Mutating a nanobody against a Bacillaceae acylphosphatase

The target is acylphosphatase from Bacillaceae: MNIRIHLKMKGHVQGVGFRQFTQLTAIEYGLTGWVRNCEDGSVEVEVEGPKPRVDTFVSTLRKGPHRFSHVDSVEIAHKSALENDKQFKIQH

The starting nanobody, numbered sequentially along its chain: EVQLVESGGGLVQPGGSLRLSCAASGRTSSIFRMGWFRQAPGQEREFVALIFLRYDFTDYSDSAKGRFTISRDNAKNTVYLQMNSLKPEDTGVYFCAAWDSLGGDKEYWGQGTQVTVSS

All structures here are modelled, and every statement about binding is a prediction drawn from them, not a measurement.

What does R54N+F57Y, in the nanobody's CDR2, do to the starting design?

Prediction: The mutant is expected to be a weaker binder. It loses a positive charge and gains a hydroxyl, but neither design can be placed reliably on the target, so contacts offer no explanation.

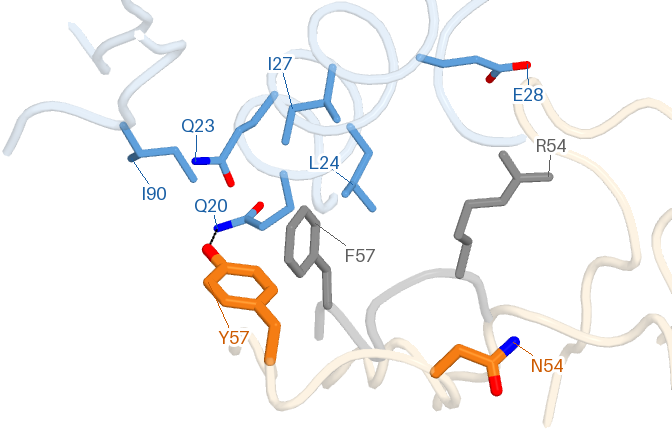
R54N+F57Y near target Q20, L24 and E28, with old side chains gray, new ones orange and target residues blue. Throughout, dashed lines are the polar contacts of just the one model drawn; a bond that most other predictions lack is treated as absent in the text.

How does the starting design respond to F57D+G103P?

Prediction: Predicted affinity is lower. An acid replaces an aromatic ring in CDR2 and proline restricts the CDR3 backbone, with still no dependable binding mode to interpret.

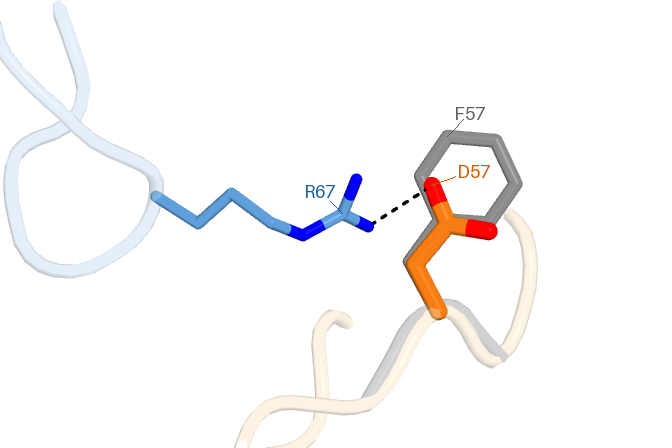
F57D near target R67, with the parent laid onto the mutant's pose.

What about R33E+F52I+F57A, spanning CDR1 and CDR2?

Prediction: These mutations are expected to hurt. Reversing a charge and removing two rings leaves the placement uncertain, and the starting design remains the current lead.

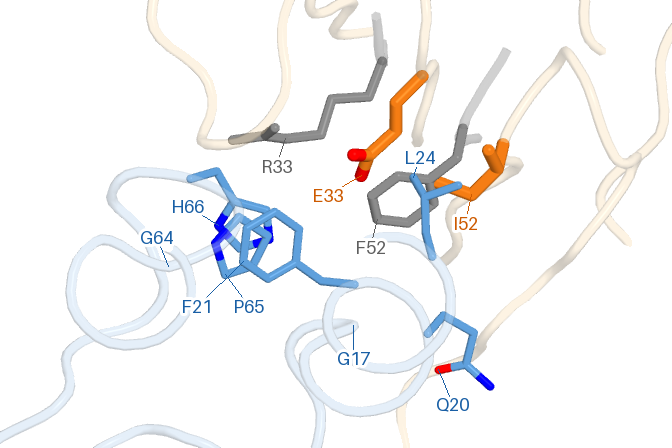
R33E and F52I near target Q20, F21, L24 and P65.

What happens with F57I+L102V, which introduces two branched hydrophobic side chains?

Prediction: This mutant is expected to be a stronger binder and becomes the current lead. A defined pose appears, with binder I57 against target Q20 and L24, and binder V102, in CDR3, against target T25 and E28. Compact side chains may suit this target helix, though neither mutation can be credited alone.

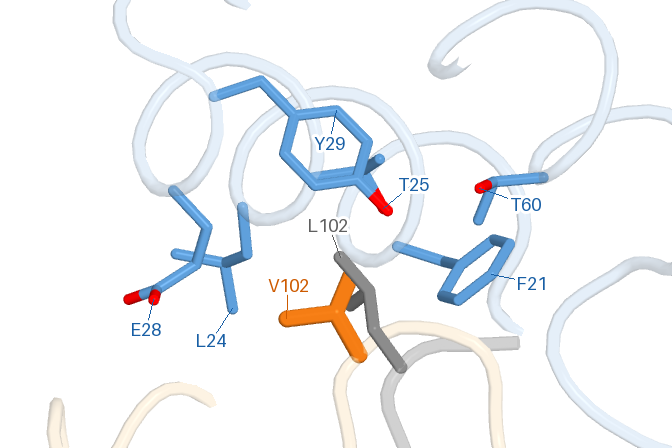
L102V near target F21, L24, T25 and E28.

Does D59N+G103D help or hurt the current lead?

Prediction: It is expected to hurt badly and is set aside. In the current lead, CDR2 residue D59 hydrogen-bonds to the backbone of target G17 and rests against G17 and Q20, while binder G103 grazes target T60 and K63. The mutant has no reliable pose, so its new contacts are unknown.

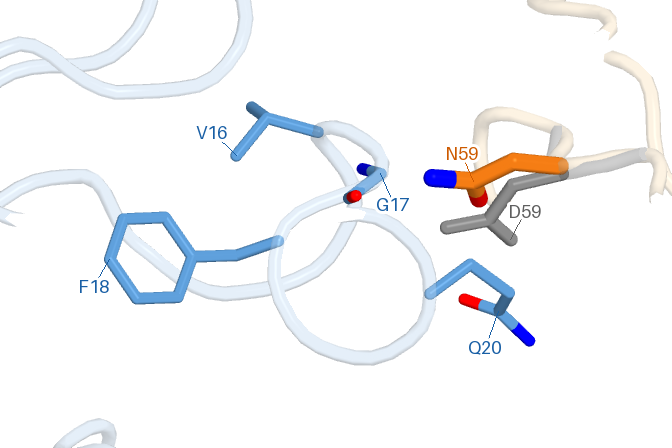
D59N near target G17 and Q20, with the mutant laid onto its parent's pose.

And if the same pair comes with a further CDR3 mutation, as D59N+D100E+G103D?

Prediction: Predicted affinity is higher than the current lead's, and all three mutations are carried forward. The pose shifts. Binder N59 lies against target Q20 and hydrogen-bonds to Q23, while binder D103 meets target T60 and forms a salt bridge with K63. In the nanobody's framework, E44 reaches target H12, and F47 makes a backbone-to-backbone hydrogen bond with target G15. Binder R33 and F37 let go of target P65 and F68, respectively.

Only D100E separates this mutant from the previous one, so it makes the difference in this background. Contacts do not show why, since neither D100 nor E100 steadily touches the target.

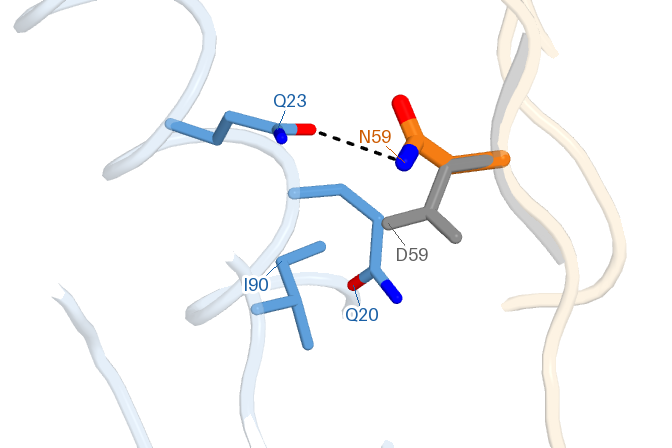
D59N near target Q20, Q23 and I90, with the parent laid onto the mutant's pose.

What follows from adding hydrophobic surface with L50W+D105L?

Prediction: A weaker binder is expected. In CDR2, L50 only brushes target Q20, whereas W50 covers G17, Q20 and F21. In CDR3, however, L105 gives up the salt bridge from D105 to target K63, and binder N59 loses its hydrogen bond to target Q23. These polar losses may outweigh the added packing.

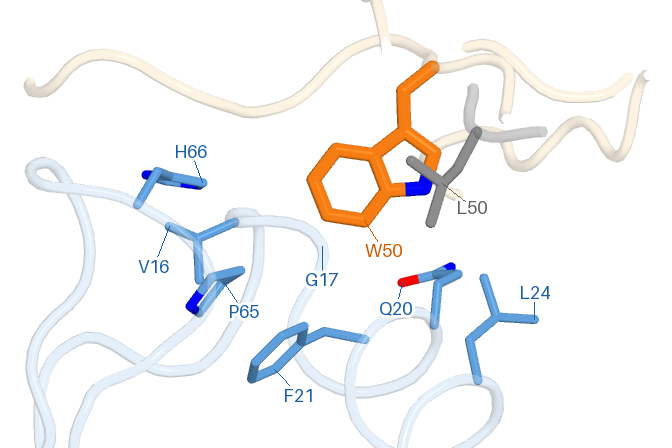
L50W near target G17, Q20 and F21.

How does N59D+V102L+D105E, which restores two starting residues, compare?

Prediction: Its predicted affinity is far lower. Binder D59 returns to the backbone of target G17, L102 spreads over more of the target helix, and E105 does not keep the salt bridge to target K63. The pose shifts and the framework contacts with target H12 and G15 disappear, which plausibly costs more than the larger leucine adds.

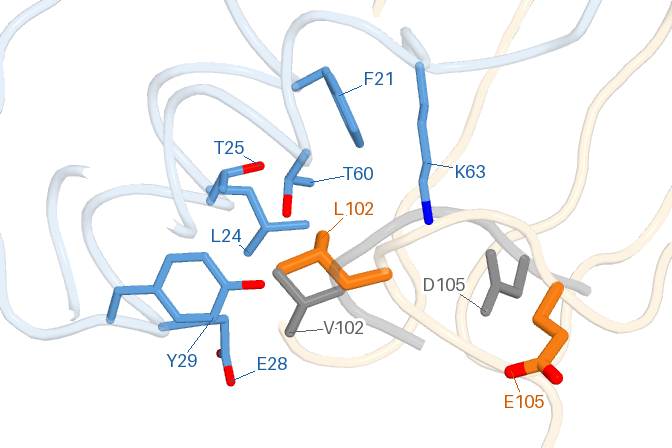
V102L and D105E near target T25, E28, Y29 and K63.

What is the effect of R33P+N59D?

Prediction: The mutant is expected to be a much weaker binder. Binder R33 leans on target F21, but P33 finds no steady partner here, and binder D59 trades the hydrogen bond with target Q23 for one with G17. Again the pose moves and the framework releases target H12 and G15. Both N59D mutants share this pattern, suggesting that aspartate encourages a less favorable orientation.

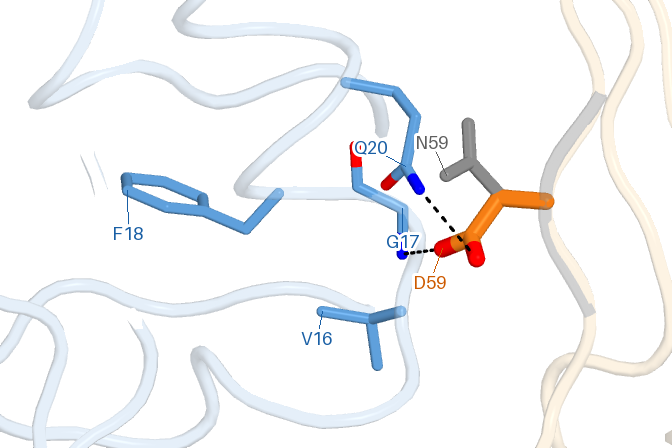
N59D near target G17 and Q20, with the parent laid onto the mutant's pose.

Where does L50G+E107K leave the design?

Prediction: Predicted affinity is much lower, and no trustworthy pose remains. In the current lead, CDR3 residue E107 sits against target H66 and R67, forming both a salt bridge and a hydrogen bond to the backbone of R67. Lysine would probably repel that arginine, although removing the L50 side chain may also contribute.

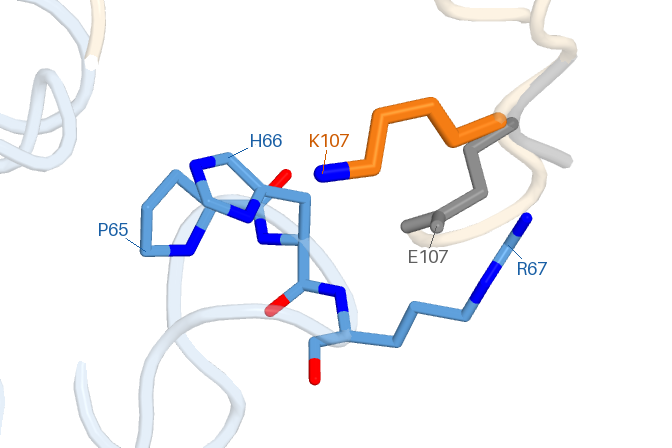
E107K near target P65, H66 and R67, with the mutant laid onto its parent's pose.

Is predicted affinity higher or lower with F52W+V102M+D103T?

Prediction: It is predicted to be lower. Binder W52 adds target F21 to the L24 contact of F52, and binder M102 adds target F21 and L24 to those of V102. But neutral T103 cannot form the salt bridge with target K63, and a shifted pose breaks the framework contacts with target H12 and G15. The extra bulk may be displacing the nanobody.

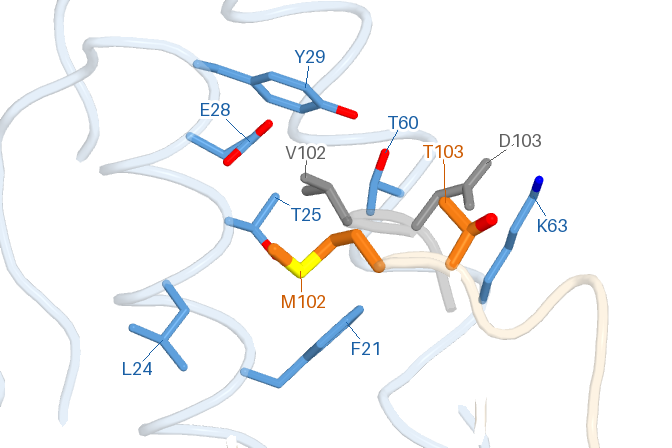
V102M and D103T near target F21, L24, T60 and K63.

What does R33P+F52V do?

Prediction: This mutant is expected to be a much stronger binder and takes over as the current lead. Binder P33 touches target F21 and L24, where R33 reached only F21, and the smaller V52 keeps its contact with target L24. Binder F32 and Y55 now also meet L24, with Y55 reaching target E28. The gain comes despite losing the bonds from binder N59 to target Q23 and binder D103 to target K63.

Smaller side chains may let CDR1 and CDR2 settle closer to the helix. Since R33P fares poorly alongside N59D, any benefit of proline appears to depend on its context.

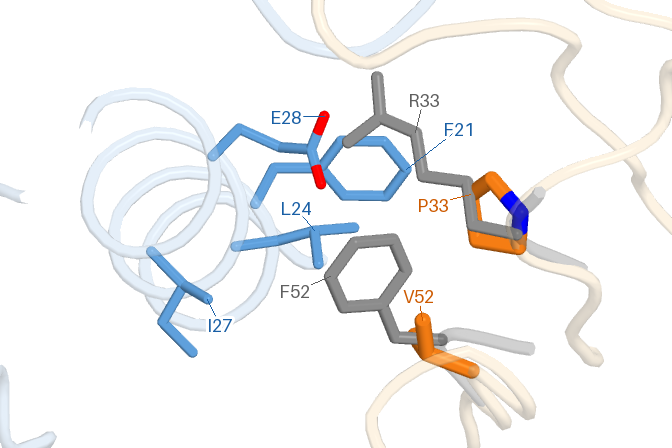
R33P+F52V near target F21, L24, I27 and E28.

How do two leucines, P33L+D103L, affect the current lead?

Prediction: They are expected to hurt. Binder L103 finds target Y29, where D103 only skimmed T60 and K63, but binder L33 keeps target L24 without F21. Binder F32 also comes away from the helix, and binder R54 loses its salt bridge to target E28. Proline may help shape CDR1 in a way leucine cannot.

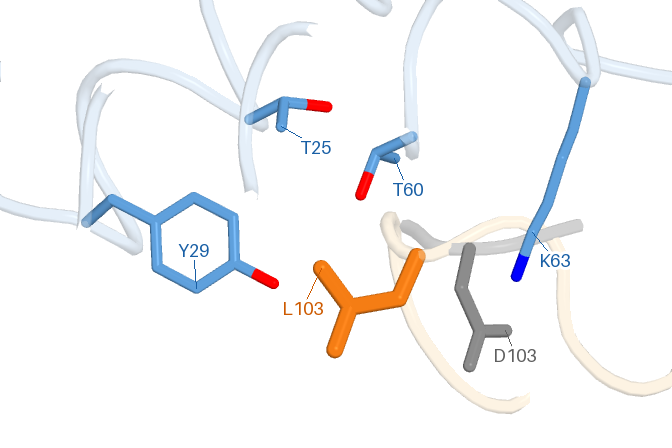
D103L near target T25, Y29, T60 and K63.

What comes of R54K+Y55M+D103P?

Prediction: The result is expected to be a weaker binder. K54 retains the charge of R54 but not its salt bridge to target E28. Binder Y55 lies across target L24, I27 and E28 and hydrogen-bonds to E28, whereas M55 touches only I27. Binder P103 gains target F21, apparently too little to offset a looser hold on the helix.

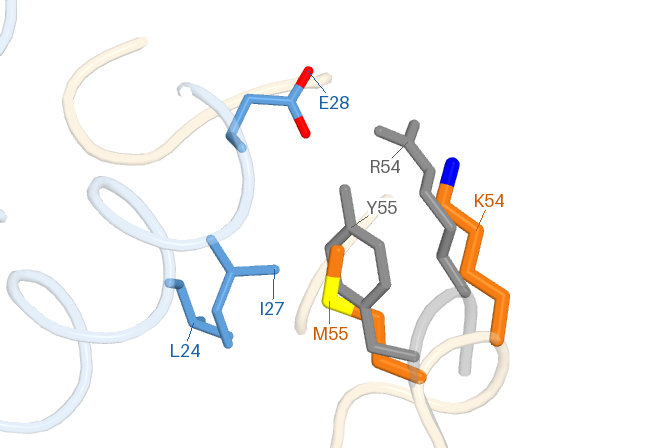
R54K and Y55M near target L24, I27 and E28.

What if F32Y+V102Q adds polar groups facing the helix?

Prediction: Predicted affinity is far lower. Binder Y32 keeps the packing of F32 and hydrogen-bonds to target E28. Binder Q102 bonds to target T25 and E28, replacing valine's packing against L24 and T25. Meanwhile binder E44 loses target H12, and binder W99 loses target F21. Burying polar groups means stripping away their water, a cost the new bonds may not repay.

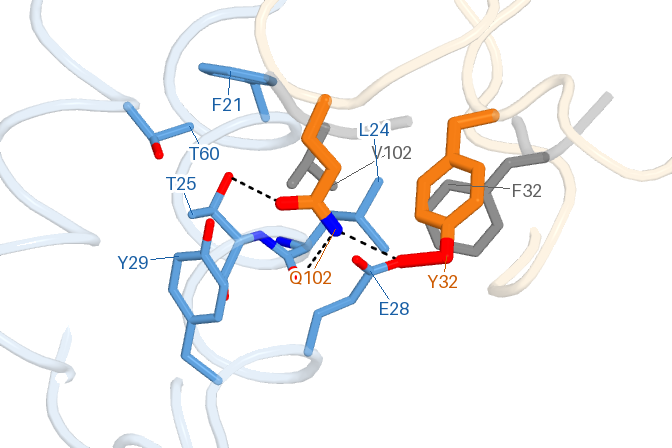
F32Y+V102Q near target F21, L24, T25 and E28.

How does Y55T+D105L fare?

Prediction: It is expected to hurt greatly. Short T55 keeps none of tyrosine's contacts, and binder F32 loses target E28. Binder D105 only grazes target K63 in the current lead and L105 gains target F21, so the missing tyrosine is the likelier cause, though it is not tested alone.

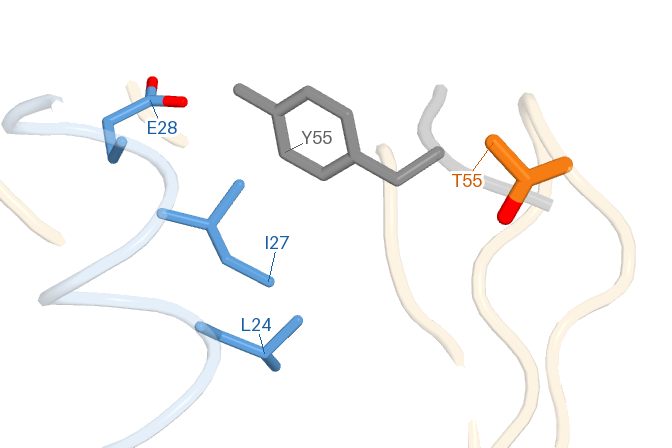
Y55T near target L24, I27 and E28.

The best design overall carries R33P+F52V+F57I+D59N+D100E+L102V+G103D. It has a confidently modelled interface and is expected to be a much stronger binder than the start.

Its sequence is: EVQLVESGGGLVQPGGSLRLSCAASGRTSSIFPMGWFRQAPGQEREFVALIVLRYDITNYSDSAKGRFTISRDNAKNTVYLQMNSLKPEDTGVYFCAAWESVDGDKEYWGQGTQVTVSS

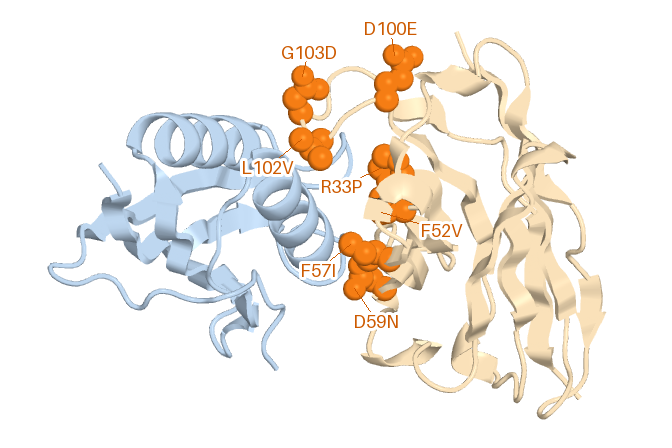
The whole final complex, with the target pale blue, the binder pale orange and side chains that differ from the start as orange spheres.

Against this target, the predictions favor close, largely hydrophobic packing on the helix bearing F21, L24, T25, I27 and E28. The binder supplies compact P33, V52 and V102 and aromatic F32 and Y55, with R54 and Y55 providing polar partners for target E28. At the target's P65 to F68 loop, they favor an acid at binder position 107 facing R67, supported by binder F37, R45, W99 and W109. They also favor the orientation in which binder E44 meets target H12 and the binder's F47 backbone pairs with target G15, seen with neutral N59 in the company of E100 and D103.

The predictions argue against returning to aspartate at binder position 59, placing a positive charge at 107, removing the ring at 55, or using larger side chains at 52 and larger or polar ones at 102. These lessons are inferred from combined mutations, in which extra local contacts often fail to raise predicted affinity when the rest of the interface is disturbed.